The starting design is a 113-residue nanobody against the molybdopterin synthase sulfur carrier subunit of Caldisericum exile.

Target sequence: MIKVLFFGEVKRILNKDFIEFDFTGSLSALKNELANTFPEVASVLNTCAFAVNKEYKTLNYELKGNEEVAIIPPVGGG

Starting nanobody: DVQLQASGGGSVQAGGSLRLSCVASQNISSFSILGWYRQVPGSQRERVALIHNDDPLYAGSVEGRFTISRDNAKNSIYLQMNNLKPEDSAVYYCRAGSYNAYWGQGTQVTVSS

All structures and binding outcomes here are computational estimates, and none has been measured.

The nanobody uses its framework as well as all three CDR loops. I33 of CDR1 rests on target I19 and F21, in a strand. In CDR2, H52 and N53 hydrogen-bond to target E20, D55 and L57 meet target K16, and L50 lies against target F38. CDR3 reaches the loop after that strand and the helix carrying target E33, N36 and T37. Framework Y37 contacts target T37 and P39, while framework R47 lies on target F38 and forms a salt bridge with target E40.

Each mutant is built on the best design so far, called the template, and compared with it.

## Mutant 1: L50I, L57T, S98G

The predicted outcome of L50I, L57T and S98G is a greatly destabilized complex. In the template, the two leucines cover target F38 and K16, and S98 touches target F21 and hydrogen-bonds to the backbone of target D22. The mutant cannot be placed reliably, so its contacts are unknown. Side chains that branch close to the backbone may fit less well than leucine, and glycine has no hydroxyl to offer. The template stays.

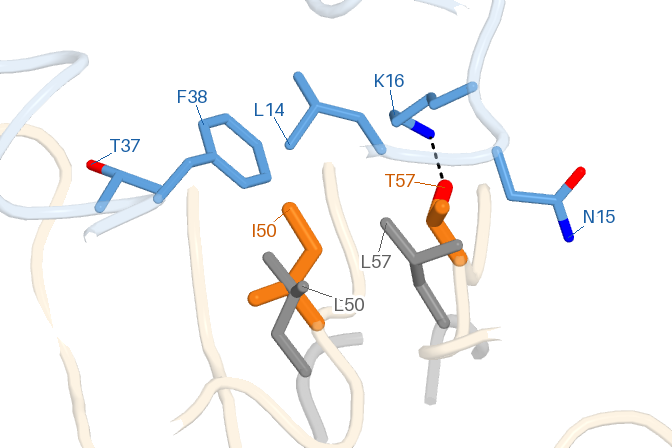
Binder L57T and L50I near target L14, K16 and F38, with old side chains in gray, new ones in orange and target residues in blue. Each close-up shows one of several predicted models, with close polar atoms joined by dashes; the text follows the consensus of the predictions, so the two can differ.

## Mutant 2: N53R, Y99N

For N53R with Y99N, the predicted binding verdict is roughly steady. R53 only grazes target M1 and E20, giving up the hydrogen bond to E20. N99 keeps the tyrosine's contact with target F23 but loses target E33. Neither lost contact seems essential here, and neither substitution is kept.

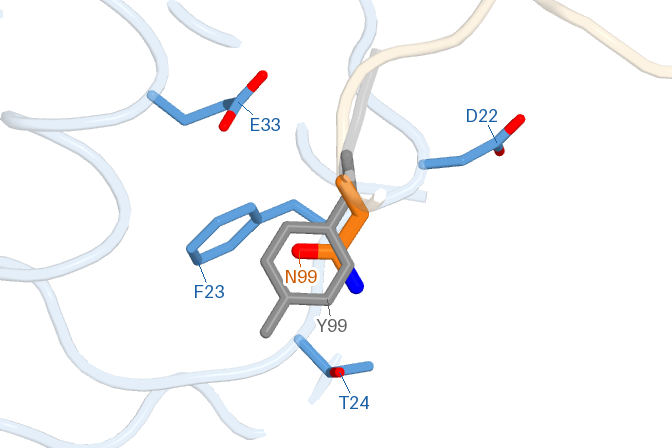
Binder Y99N beside target D22, F23, T24 and E33.

## Mutant 3: H52V, L57V, R95Q

Modelling suggests that H52V, L57V and R95Q severely hinder recognition of the target. No dependable binding mode emerges. Template H52 spans target K16, I19 and E20 and bonds to the E20 backbone, which a valine side chain cannot do. Glutamine may fall short of R95's hydrogen bonds to target N36 and T37, and V57 has less reach toward target K16. All three are dropped.

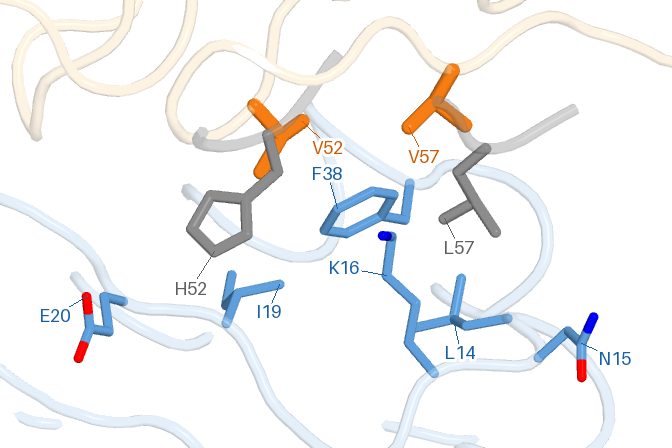
Binder H52V and L57V with target K16, I19, E20 and F38.

## Mutant 4: D55N, R95T, N100S

Benchmarked against the template, the D55N, R95T, N100S mutant ranks far lower for predicted binding. Its position on the target is uncertain. D55N removes the charge that pairs with target K16, and threonine is probably too short to reach the target helix as R95 does. Template N100 only brushes target E33, making it a less likely cause. The template is unchanged.

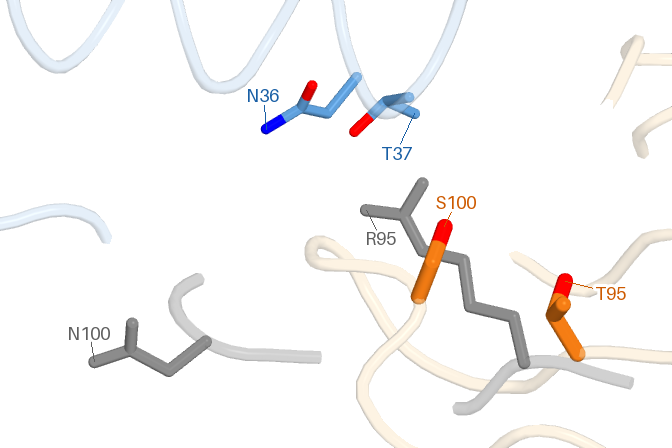
Binder R95T and N100S near target N36 and T37.

## Mutant 5: L50Q, D55W, Y99S

When L50Q, D55W and Y99S are introduced, the complex is predicted to be much weaker. Without a trustworthy structure, only the old contacts offer clues. A polar amide replaces the leucine on target F38, a bulky neutral ring replaces the partner of target K16, and serine offers little surface to target F23 and E33. The mutant is set aside.

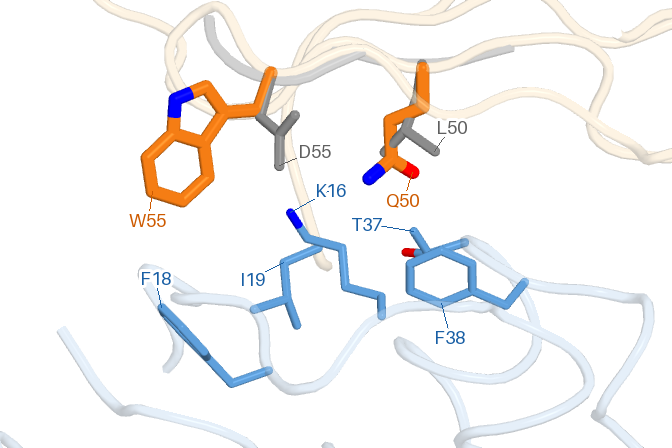
Binder D55W and L50Q, laid onto the template's pose, near target K16, F18, T37 and F38.

## Mutant 6: L50F, H52N, L57P

The computed outcome of L50F, H52N and L57P is a large loss of complex stability. The nanobody finds no well-defined placement. Phenylalanine may crowd target F38, asparagine may not cover target K16, I19 and E20 as histidine does, and proline could distort the binder backbone beside target K16. None is carried forward.

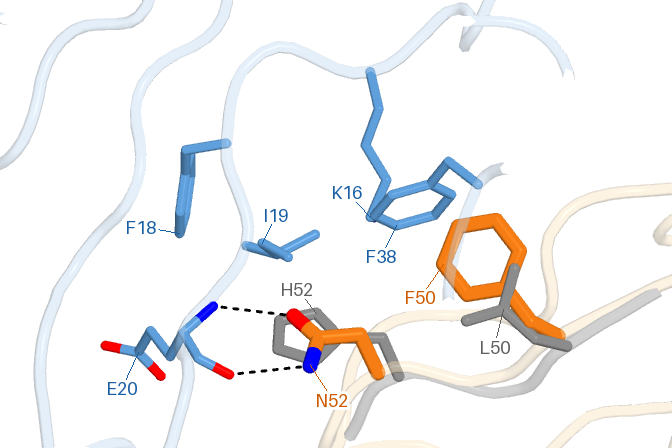
Binder H52N and L50F among target K16, I19, E20 and F38.

## Mutant 7: S32V, I33R, L57I

The verdict on S32V, I33R and L57I is sharply worsened predicted binding. The new contacts cannot be read with confidence. Template I33 sits on hydrophobic target I19 and F21, where burying a charge would probably be costly. S32 only skims target E20, though its replacement, or reshaping L57 against target K16, may also matter. The template remains.

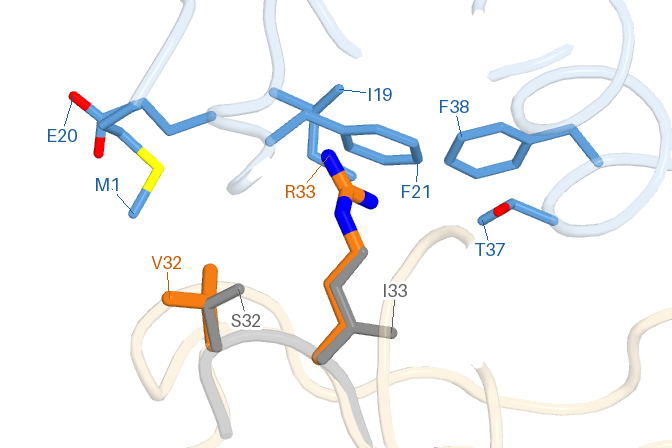
Binder I33R and S32V, superimposed on the template's pose, by target I19, E20 and F21.

## Mutant 8: H52A, N53R, G97S

Our model suggests that H52A, N53R and G97S enhance recognition of the target. Of the histidine's partners, A52 keeps only target I19. R53 trades a hydrogen bond for packing against target M1 and E20, and S97 lightly touches target E33, where glycine had no lasting contact.

Neighbours adjust too. Binder S32 takes over from S98 both the packing on target F21 and the bond to the target D22 backbone, while binder I33 gains packing on target T37 as R95 loses it. A smaller residue at 52 may let CDR1 settle closer, but no substitution is isolated, and N53R brought no gain in mutant 2. This mutant becomes the template.

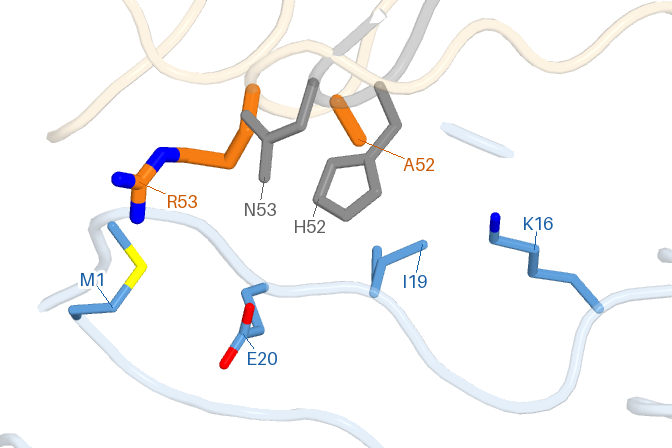
Binder H52A and N53R facing target M1, K16, I19 and E20.

## Mutant 9: S32R, D55E, Y99V

Against the new template, the S32R, D55E, Y99V mutant ranks lower for predicted binding. R32 retains the serine's contacts and adds target F23, and binder S97 gains a hydrogen bond to target E33. However, E55 loses the salt bridge to target K16, V99 loses target D22, F23 and T24, and binder A52 leaves target I19. Since glutamate keeps the charge, the bridge appears to depend on side-chain length too. The template is retained.

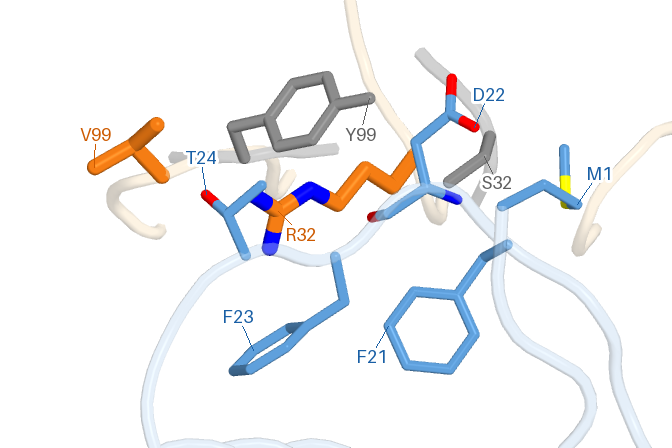
Binder S32R and Y99V along target F21, D22, F23 and T24.

## Mutant 10: I33R, D55G

With I33R and D55G introduced, the modelled complex is far weaker. It has no reliable geometry. Arginine brings charge to a position now packed against target F21 and T37, and glycine removes the acid that pairs with target K16. Either could account for the loss, and both are discarded.

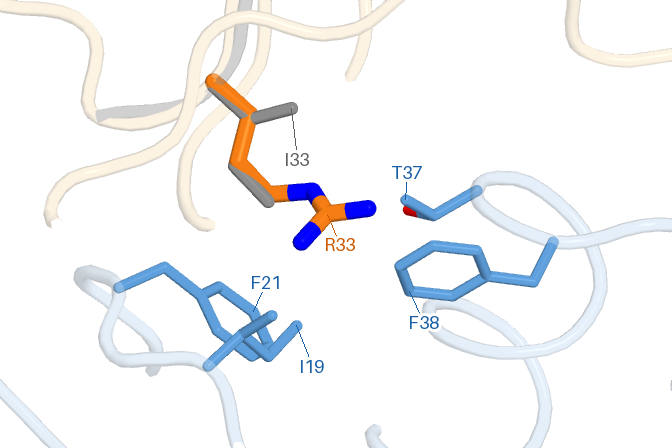
Binder I33R, placed on the template's pose, near target I19, F21, T37 and F38.

## Mutant 11: S32E, L50A, S98D

Together, S32E, L50A and S98D are predicted to destabilize the complex severely. No clear arrangement results. Both template serines hydrogen-bond to target D22, so acids in their place may be repelled by it. Alanine would also withdraw most of L50's surface from target F38. The template stands.

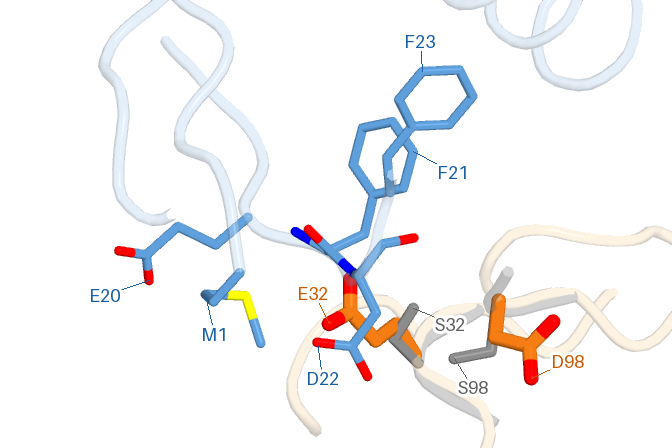
Binder S32E and S98D, overlaid on the template's pose, near target E20, F21 and D22.

## Mutant 12: S32K, I33M, L57T

The computed binding verdict for S32K, I33M and L57T is much worse. The interface is too uncertain to show why. Lysine may not fit where S32 nestles against target F21 and D22, flexible methionine may pack less well on target F21 and T37, and threonine offers less hydrophobic surface to target K16 and F38. None is adopted.

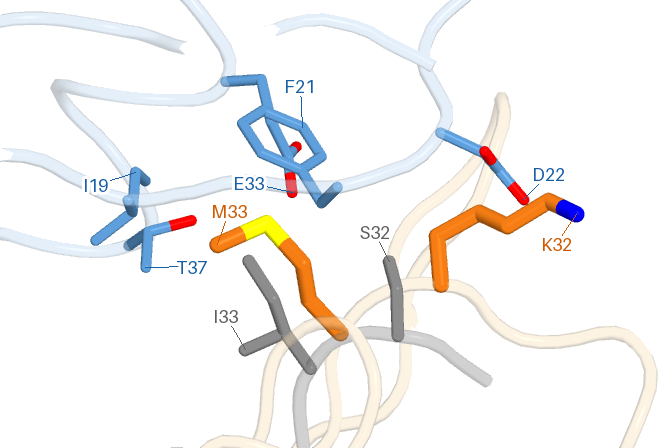
Binder I33M and S32K beside target F21, D22, E33 and T37.

## Mutant 13: S30T, L57Y, Y99K

The model indicates that S30T, L57Y and Y99K hinder recognition. Y57 stays on target K16 but exchanges target F38 for I19. K99 loses the tyrosine's hold on target D22, F23 and T24, and T30 loses a faint contact with target D22. Binder R53 gains target F21 and binder S97 bonds to target E33, apparently without offsetting the lost packing. The template is kept.

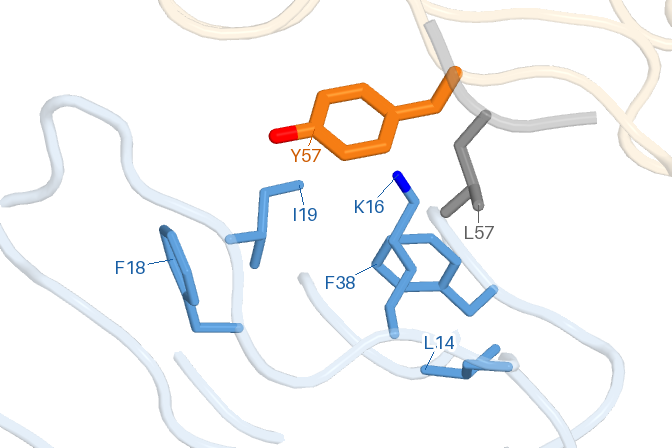
Binder L57Y with target K16, F18, I19 and F38.

## Mutant 14: S30R, I33L, N100P

Compared with the template, the S30R, I33L, N100P mutant ranks higher for predicted binding. L33 keeps target F21 and shifts from target T37 to E33. Binder L50 picks up target T37 and binder S97 hydrogen-bonds to target E33, while binder L57 leaves target F38 and binder Y99 leaves target D22 and T24.

Neither R30 nor P100 holds a steady target contact. That makes leucine's different shape a plausible contributor, although proline could help by stiffening CDR3. All three enter the template.

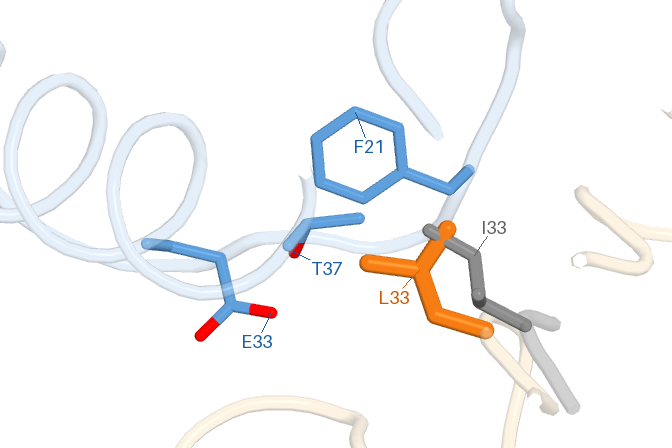
Binder I33L next to target F21, E33 and T37.

## Mutant 15: P56I, A101G

When P56I and A101G are introduced, the complex is predicted to be tighter. Binder position 56 has no steady target contact before or after, and G101 gains only a glancing one with target E33. Elsewhere, framework Q44 gains a hydrogen bond to the backbone of target P39. The substituted residues' contacts do not explain the gain; greater backbone freedom is one possibility. Both are carried forward.

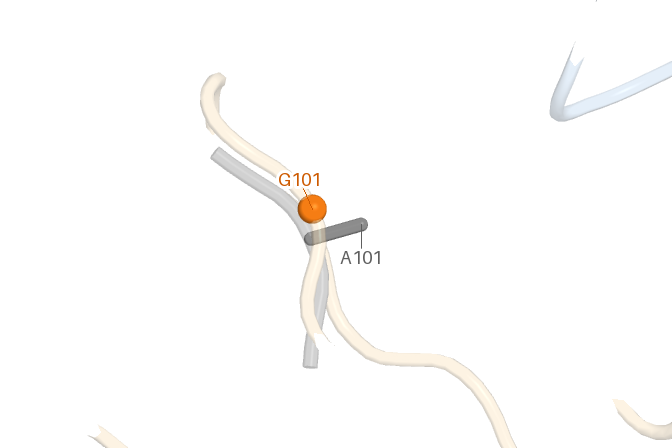
Binder A101G, with no target residue close enough to be drawn.

## Mutant 16: L50Q, R53Y, S97T

The expected outcome of L50Q, R53Y and S97T is a strongly destabilized complex. No convincing placement is found. In this template, R53 lies across target M1, E20 and F21 and forms a salt bridge with target D22, which tyrosine cannot reproduce. Glutamine puts a polar group where L50 covers target T37 and F38, and threonine's extra methyl might disturb the bond from S97 to target E33. The template stays.

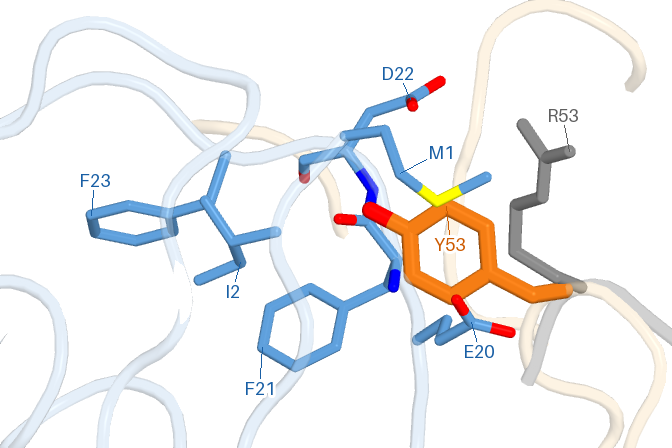
Binder R53Y, laid onto the template's pose, near target M1, E20, F21 and D22.

## The resulting design

The best design overall is mutant 15, which carries S30R, I33L, H52A, N53R, P56I, G97S, N100P and A101G. It is predicted to bind far better than the starting nanobody, with a confidently modelled interface.

Final sequence: DVQLQASGGGSVQAGGSLRLSCVASQNISRFSLLGWYRQVPGSQRERVALIARDDILYAGSVEGRFTISRDNAKNSIYLQMNNLKPEDSAVYYCRASSYPGYWGQGTQVTVSS

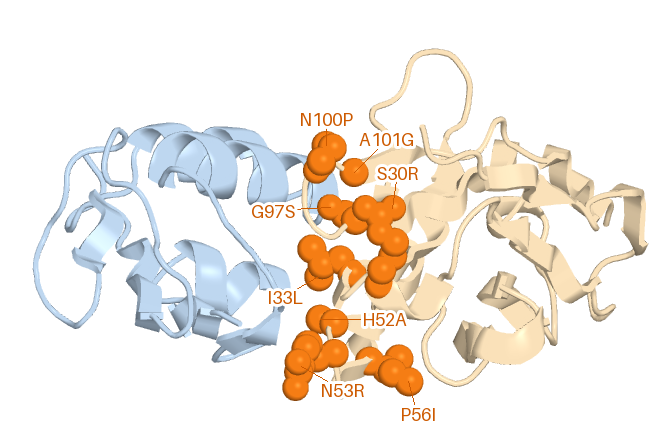
The whole final complex, with the target in pale blue, the binder in pale orange and side chains that differ from the start as orange spheres.

## What the predictions favor

Every mutant combines substitutions, so preferences at single positions are inferences. At the centre, the predictions favor aliphatic side chains: binder L33 on target F21, L50 on target T37 and F38, and L57 along target K16. Small residues suit the positions nearby, with A52 on target I19 and S32 bonding to the target D22 backbone. An aromatic Y99 covers target F23, A29 and E33, although asparagine is tolerated there in an early mutant.

Around this centre, the predictions favor complementary charges of suitable length. Binder R47, R53 and R95 pair with target E40, D22 and E33 respectively, and binder D55 pairs with target K16. Hydrogen bonds from binder S97 to target E33, and from framework Y37 and Q44 to the backbone of target T37 and P39, complete the interface. Positions with little direct contact, such as binder 56 and 101, are also worth varying.

The predictions argue against arginine at binder 33, acids facing target D22, and larger side chains at binder 32. Every mutant that replaces binder L50, D55, L57 or R95 has poorer predicted binding, even where the replacement is conservative, so these residues are best retained.